Q: What is the starting design, and how does it sit on its target?

A: It is a nanobody against a DUF2007 domain-containing protein from Prolixibacteraceae. The structures and effects on binding described here may be plausible, but all are computed, not measured.

Q: The sequences, numbered sequentially along each chain, are these.

Target: MNKSDELVLVFTGTEVEIKYFRAELEASGIAAIVKDGFAQGLKAGFVSDTASAIDLFVLAADAGKAQEIINDLKNTE

Nanobody: EVQLVESGGGLVQAGESLRLSCAASGSLSHLLMMGWYRQPPGKQREGVAAILFDDGLEYAESVKGRFAISKANAKNTVYLQMNSLRPEDTAVYYCKVELVRGDYWGQGTQVTVSS

A model of the two together, with the target as the first chain:
């Protein structure tokens, strides 16, 4: 496996957080991937206690920039 | 800081309607969702309806077709129109705002539906 092709974890969170950060990373030219797919088309809805352990990955070459973007978004006032 | 001001709760008869409002003030940077939760007597708080950052709508199955969530973007206000109310809709209703940096809750407003 080429190191530049390796996937690196950059965020773990709820479905809505993952959707949000994936959109932000893609807008910055970074492909973002959810490995386990957390039951594509989840039917539990927001009514039930939704698991907040969904993992978001990027290519290793993008990890530094991706982490900076995520951290900046978390710290914006 | 985010402050939430709720209004519109009260006592009504089954079959009637109520409209809840929640005005959010402060910085709403990186908004994930705005929505409504409720806590029925003796039960855990549950989600009712939400508008996501991409304008996606979510509803609890028990309220689909009777409740409608909407927003007024210029005022950072979310509304819950509750039609065809039933006694089981009796609960304290809470407004919630989720930002990337954290969650904020309103104080809650009582909705009571008598038969």
């Amino acid at each position: 496996m080429n190191k530049s092709d390796e996937l690196v974890l950059v965020f773990t969170g709820t479905e809505v957080e993952i959707k949000y950060f994936r959109a932000e990373l893609e807008a910055s030219g970074i492909a973002a991937i959810v490995k386990d797919g957390f039951a594509q088309g989840l039917k539990a809805g927001f009514v039930s206690d939704t698991a907040s352990a969904i993992d978001l990955f990027v290519l290793a070459a993008d990890a530094g920039k991706a982490q900076e973007i995520i951290n900046d978004l978390k710290n914006t006032e | 800081e985010v402050q939430l001001v709720e209004s519109g709760g009260g006592l009504v008869q089954a079959g009637e309607s109520l409209r809840l409002s929640c005005a959010a003030s402060g910085s709403l940077s990186h908004l994930l969702m705005m929505g409504w939760y409720r806590q029925p007597p003796g039960k855990q708080r549950e989600g009712v309806a939400a508008i996501l950052f991409d304008d996606g709508l979510e509803y609890a199955e028990s309220v689909k077709g009777r409740f409608a969530i909407s927003k007024a973007n210029a005022k950072n206000t979310v509304y819950l129109q509750m039609n065809s109310l039933r006694p089981e809709d009796t609960a304290v209703y809470y407004c919630k705002v989720e930002l990337v940096r954290g969650d904020y809750w309103g104080q809650g407003t009582q909705v009571t539906v008598s038969s």

Which residues meet?

A: The binder's His30, Leu32, Phe53 and Val100 surround the target's helical Tyr20, and Asp54 forms a salt bridge with target Lys19. The binder's Tyr37, Ala50 and Glu58 lie against target Phe46.

Q: What happens with serine 29 to asparagine and leucine 31 to tyrosine, in the binder's CDR1?

A: Ser29 grazes target Thr76 and Glu77, and Leu31 brushes target Tyr20. The variant is far inferior by the score. It has no reliable pose, which such light original contacts do not explain.

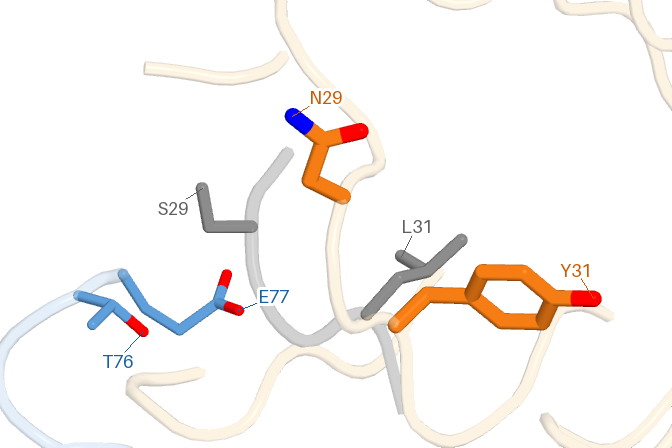
Serine 29 to asparagine and leucine 31 to tyrosine near target Thr76 and Glu77, with old side chains gray, new ones orange and target residues blue. Dashes in these pictures mark polar contacts in a single prediction; the text goes by what most predictions agree on, which may be fewer bonds.

Q: And phenylalanine 53 to tryptophan with aspartate 54 to glutamine, in CDR2?

A: Phe53 rests on target Val16, Lys19 and Tyr20, while Asp54 pairs with Lys19. Predicted affinity is much lower, and the placement is uncertain. Glutamine cannot keep the salt bridge, and tryptophan may be too large.

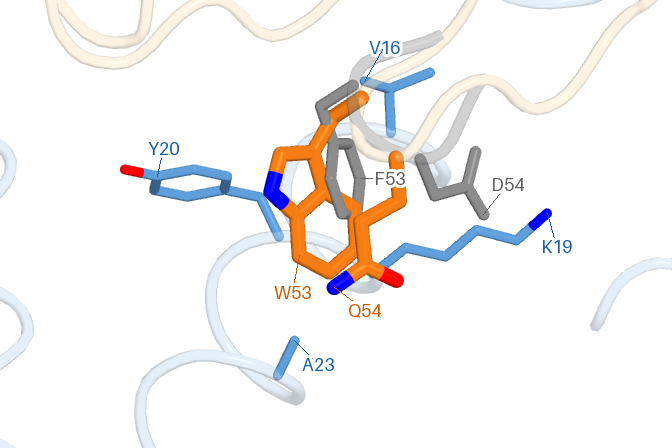
Phenylalanine 53 to tryptophan and aspartate 54 to glutamine, beside target Val16, Lys19 and Tyr20.

Q: What about glutamate 58 to phenylalanine and arginine 101 to histidine?

A: Glu58 in CDR2 contacts target Phe46, and Arg101 in CDR3 skims target Lys74, Thr76 and Glu77. By the score this is far inferior, with no dependable binding mode. Added bulk or lost positive charge could be responsible.

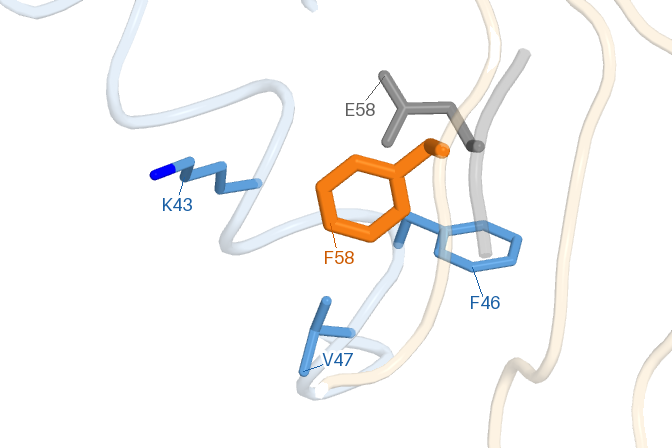
Glutamate 58 to phenylalanine, with target Lys43, Phe46 and Val47.

Q: How does alanine 50 to threonine fare with phenylalanine 53 to isoleucine?

A: Ala50 in CDR2 touches target Phe46, and Phe53 covers target Val16, Lys19 and Tyr20. Predicted affinity falls steeply, and no convincing pose emerges. Threonine may crowd Phe46, or isoleucine may substitute poorly for a flat ring.

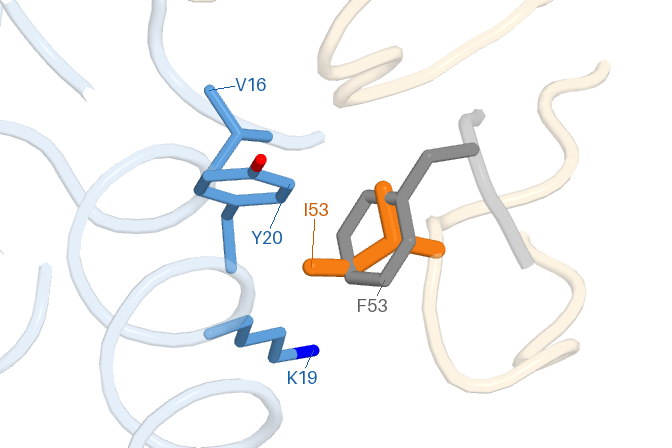
Phenylalanine 53 to isoleucine, with target Val16, Lys19 and Tyr20.

Q: And glutamate 58 to valine with arginine 101 to glutamate?

A: The old residues again meet target Phe46 and, lightly, the target's C-terminal end. This variant is far inferior by the score and cannot be placed reliably. The new glutamate might repel target Glu77, though the pair leaves the cause open.

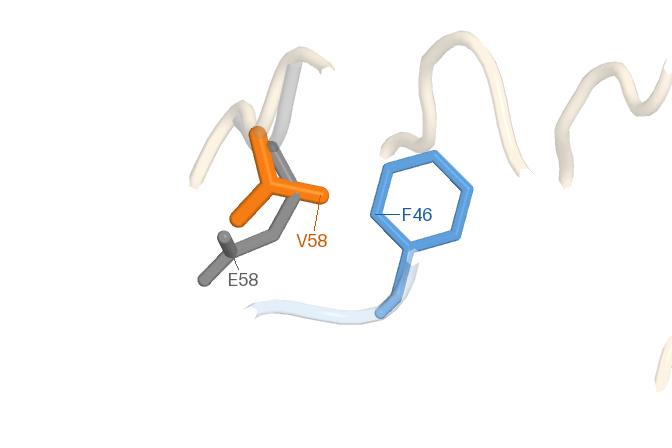
Glutamate 58 to valine near target Phe46, overlaid on the earlier design's pose.

Q: What of leucine 28 to methionine and serine 29 to lysine?

A: Leu28 in CDR1 has no consistent target contact, and Ser29 only grazes target Thr76 and Glu77. Predicted affinity is higher, making this the best design so far, and both substitutions stay.

Met28 remains uninvolved, while Lys29 lies against Thr76, where its positive charge may suit nearby Glu77. The binder's Tyr37 and Glu98 gain hydrogen bonds to target Ser48, Glu58 moves from target Phe46 to Val47, and Leu32 leaves target Val16, so the benefit may not be local.

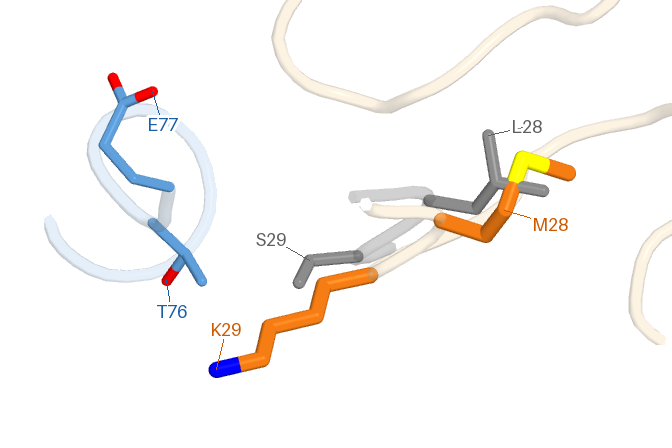
Serine 29 to lysine and leucine 28 to methionine, near target Thr76 and Glu77.

Q: From there, what do leucine 31 to phenylalanine and glutamate 58 to aspartate do?

A: Leu31 brushes target Tyr20, and Glu58 rests on target Val47. The result is far inferior by the score. Phe31 still hardly reaches Tyr20. Asp58 contacts target Gly45, Phe46 and Val47 and hydrogen-bonds to the backbone there, but the bonds to target Ser48 vanish. Holding a charge so close to this largely nonpolar patch may be costly.

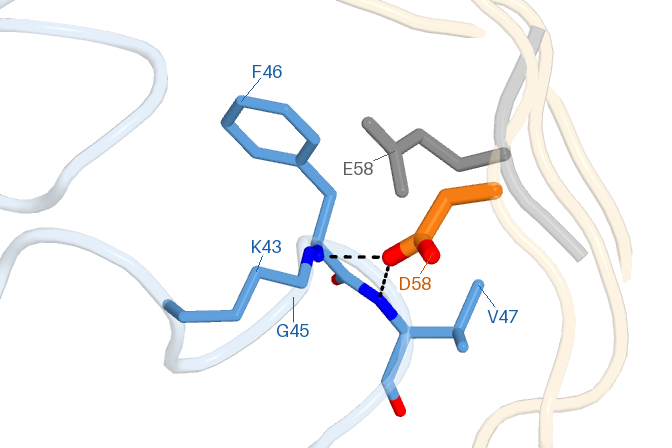
Glutamate 58 to aspartate, with target Gly45, Phe46 and Val47.

Q: And methionine 33 to arginine with glycine 56 to aspartate?

A: Met33 in CDR1 just reaches target Ser48, and Gly56 in CDR2 makes no lasting contact. This variant is superior by the score, so both substitutions join the best design so far.

Arg33 lies against target Val16 and Phe46, and Asp56 forms a salt bridge with target Lys19. The binder's Leu32 and Leu52 also gain contact with Val16. Fuller packing and the new charge pair plausibly outweigh losing the Ser48 bonds and Glu58's contact with target Val47.

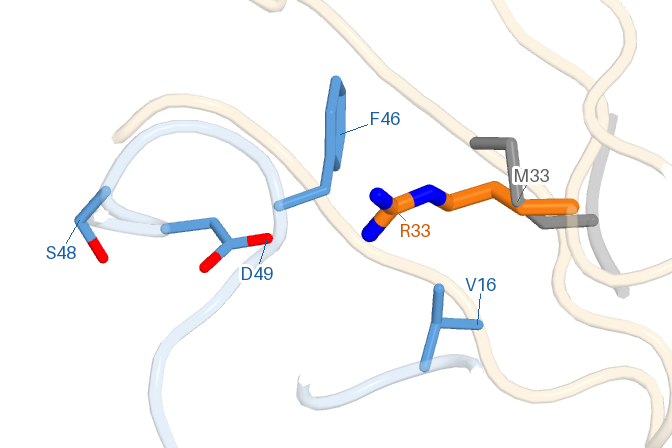
Methionine 33 to arginine, with target Val16, Phe46, Ser48 and Asp49.

Q: What follows from arginine 33 to methionine and aspartate 55 to glycine?

A: Arg33 spans target Val16 and Phe46, while Asp55 in CDR2 has no stable contact. Predicted affinity is lower. Neither new residue engages the target. The binder's Gly47 gains a backbone hydrogen bond with Phe46, and Glu58 reaches target Leu42, but these apparently do not compensate for the lost packing or a possibly looser loop.

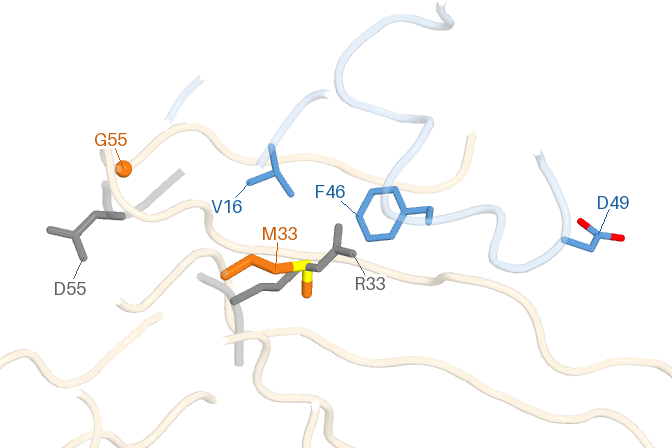
Arginine 33 to methionine and aspartate 55 to glycine, with target Val16, Phe46 and Asp49.

Q: How about leucine 32 to threonine and phenylalanine 53 to lysine?

A: Leu32 in CDR1 sits against target Val16, Glu17 and Tyr20, and Phe53 against Lys19 and Tyr20. The variant is far inferior by the score, without a trustworthy pose. Both substitutions probably remove nonpolar cover from Tyr20, and lysine may repel Lys19.

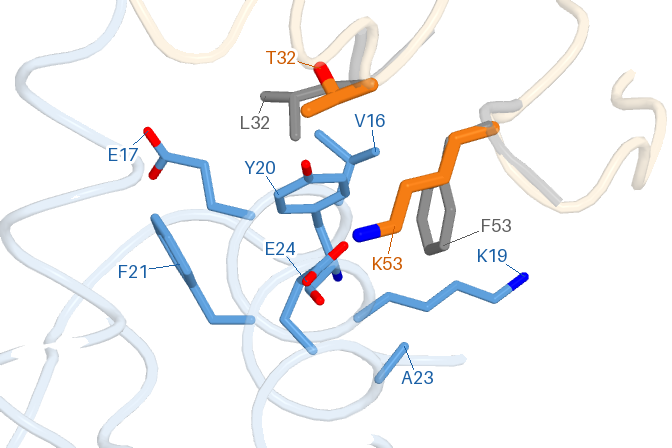
Leucine 32 to threonine and phenylalanine 53 to lysine, overlaid on the earlier pose near target Val16, Lys19 and Tyr20.

Q: And lysine 29 to isoleucine with arginine 33 to methionine?

A: Lys29 contacts target Thr76, and Arg33 contacts target Val16 and Phe46. Predicted affinity is far lower. Ile29 keeps the Thr76 contact without the charge, and Met33 again fails to engage. Both reversions to methionine lose ground, suggesting that arginine matters, although neither isolates it.

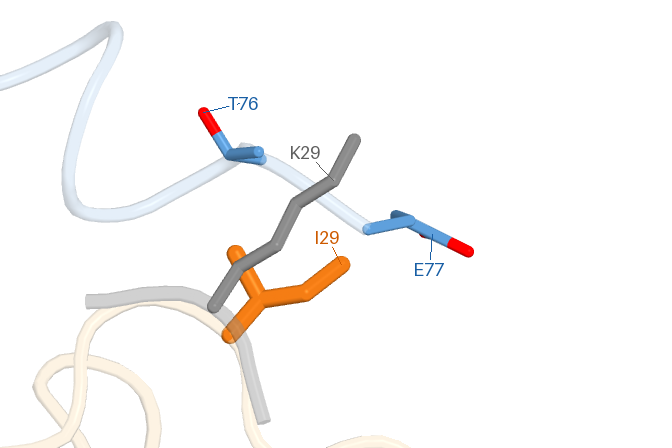
Lysine 29 to isoleucine, with target Thr76 and Glu77.

Q: What about glutamate 58 to valine and tyrosine 59 to alanine, in CDR2?

A: Glu58 lies on target Phe46, which Tyr59 only skims. Predicted affinity is higher, and both substitutions carry forward in the best design so far.

Val58 nestles against target Leu42, Lys43 and Phe46, while Ala59 grazes Lys43. In the framework, Tyr37 meets target Asp49, Arg45 forms a salt bridge with it, and Gly47 bonds backbone to backbone with Phe46. Smaller, nonpolar side chains may let the surfaces close together. Valine's earlier poor showing may therefore reflect the accompanying glutamate 101 or the different background.

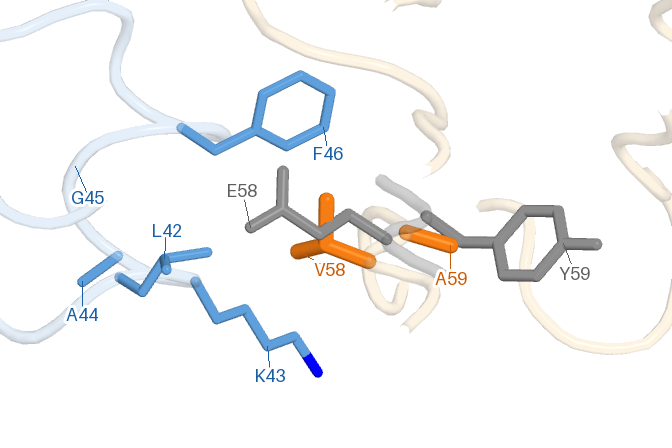
Glutamate 58 to valine and tyrosine 59 to alanine, with target Leu42, Lys43 and Phe46.

Q: And leucine 32 to phenylalanine with aspartate 54 to leucine?

A: Leu32 contacts target Val16, Glu17 and Tyr20, and Asp54 pairs with target Lys19. By the score the variant is far inferior, and its position is unresolved. Leucine cannot form that salt bridge, and the ring may overfill Leu32's space.

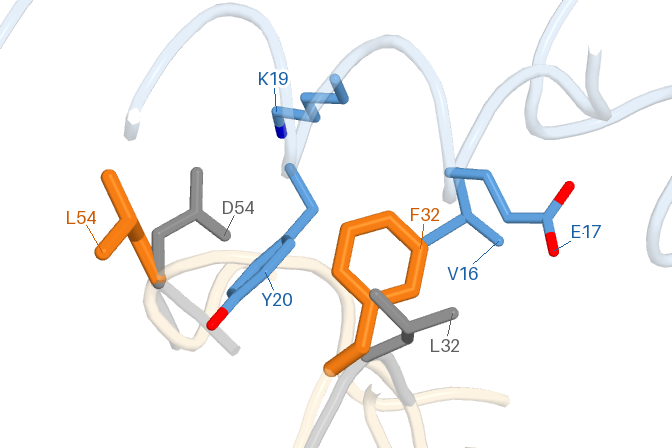
Leucine 32 to phenylalanine and aspartate 54 to leucine, overlaid on the earlier pose near target Val16, Glu17, Lys19 and Tyr20.

Q: What comes of histidine 30 to phenylalanine and valine 100 to tyrosine?

A: His30 in CDR1 hydrogen-bonds to target Tyr20 and Thr76 and touches Leu73. Val100 in CDR3 fits against target Tyr20, Phe21 and Lys74. Predicted affinity drops sharply.

The pose shifts: Phe30 keeps only packing with Tyr20, Tyr100 meets target Glu17, Phe21 and Lys74, and Val58 loses target Lys43. Missing hydrogen bonds and extra bulk are both plausible causes.

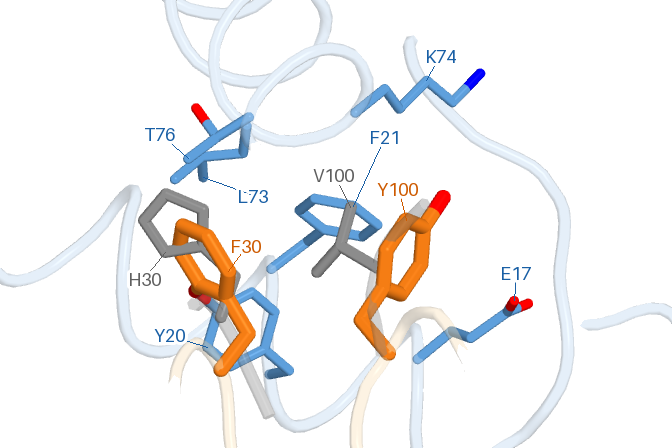
Histidine 30 to phenylalanine and valine 100 to tyrosine, with target Tyr20, Phe21, Lys74 and Thr76.

Q: And valine 100 to glutamine with arginine 101 to tyrosine?

A: Val100 occupies the same site, and Arg101 now has a salt bridge with target Glu77. The variant is far inferior by the score, with no credible docking arrangement. A polar group among aromatic rings and a lost charge pair could each hurt.

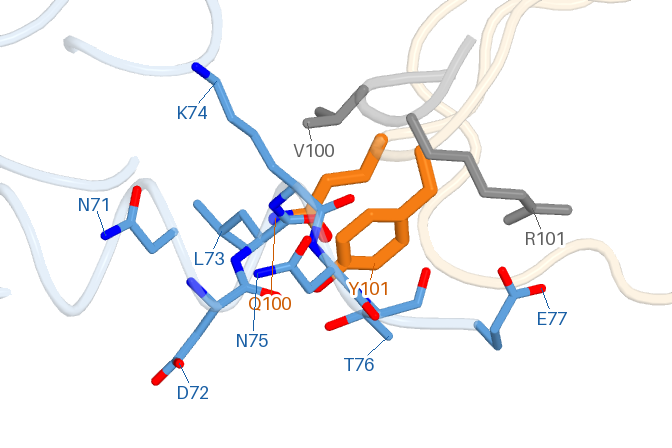
Valine 100 to glutamine and arginine 101 to tyrosine, overlaid on the earlier pose near target Lys74, Thr76 and Glu77.

Q: How do serine 27 to leucine and valine 58 to aspartate fare?

A: Ser27 in CDR1 brushes target Glu77, and Val58 contacts target Leu42, Lys43 and Phe46. Predicted affinity is much lower. Leu27 lies against Glu77, but Asp58 merely grazes target Gly45, and the framework's contacts with Asp49 and backbone bond to Phe46 disappear. Aspartate again seems ill suited to this patch.

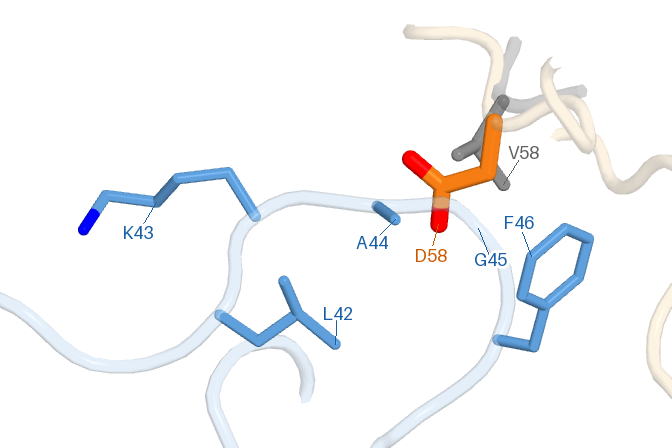
Valine 58 to aspartate, with target Leu42, Lys43, Gly45 and Phe46.

Q: Which design is best overall?

A: The one carrying Met28, Lys29, Arg33, Asp56, Val58 and Ala59. Its predicted affinity is far higher than the starting design's, and its interface is modelled with confidence.

Final sequence: EVQLVESGGGLVQAGESLRLSCAASGSMKHLLRMGWYRQPPGKQREGVAAILFDDDLVAAESVKGRFAISKANAKNTVYLQMNSLRPEDTAVYYCKVELVRGDYWGQGTQVTVSS

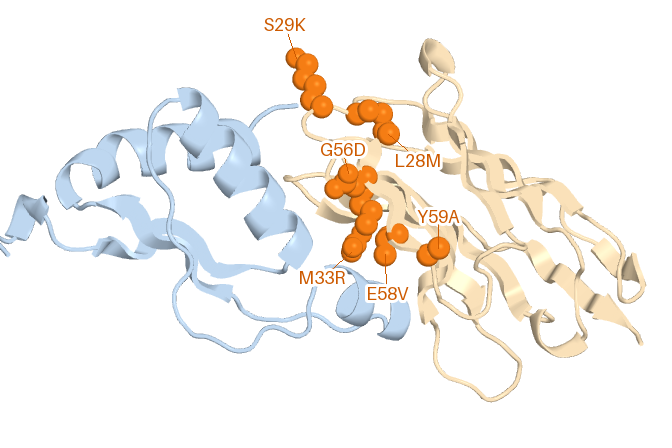
The whole final complex, with the target pale blue, the binder pale orange and side chains that differ from the start as orange spheres.

Q: What does this target want from a binder?

A: Around target Tyr20, the predictions favor hydrogen-bonding His30 and nonpolar Leu32, Phe53 and Val100. Near target Phe46 they favor long Arg33, compact Val58 and small residues at 50 and 59, letting the framework approach. Charges should be complementary: the binder's Asp54 and Asp56 for target Lys19, Glu61 for target Lys43, Arg45 for target Asp49, and Arg101 and Lys29 near target Glu77.

They disfavor aspartate at binder position 58, removing those charges, and bulkier or more polar replacements at 32, 53 and 100. Since every substitution comes paired with another, these preferences for single positions remain inferences.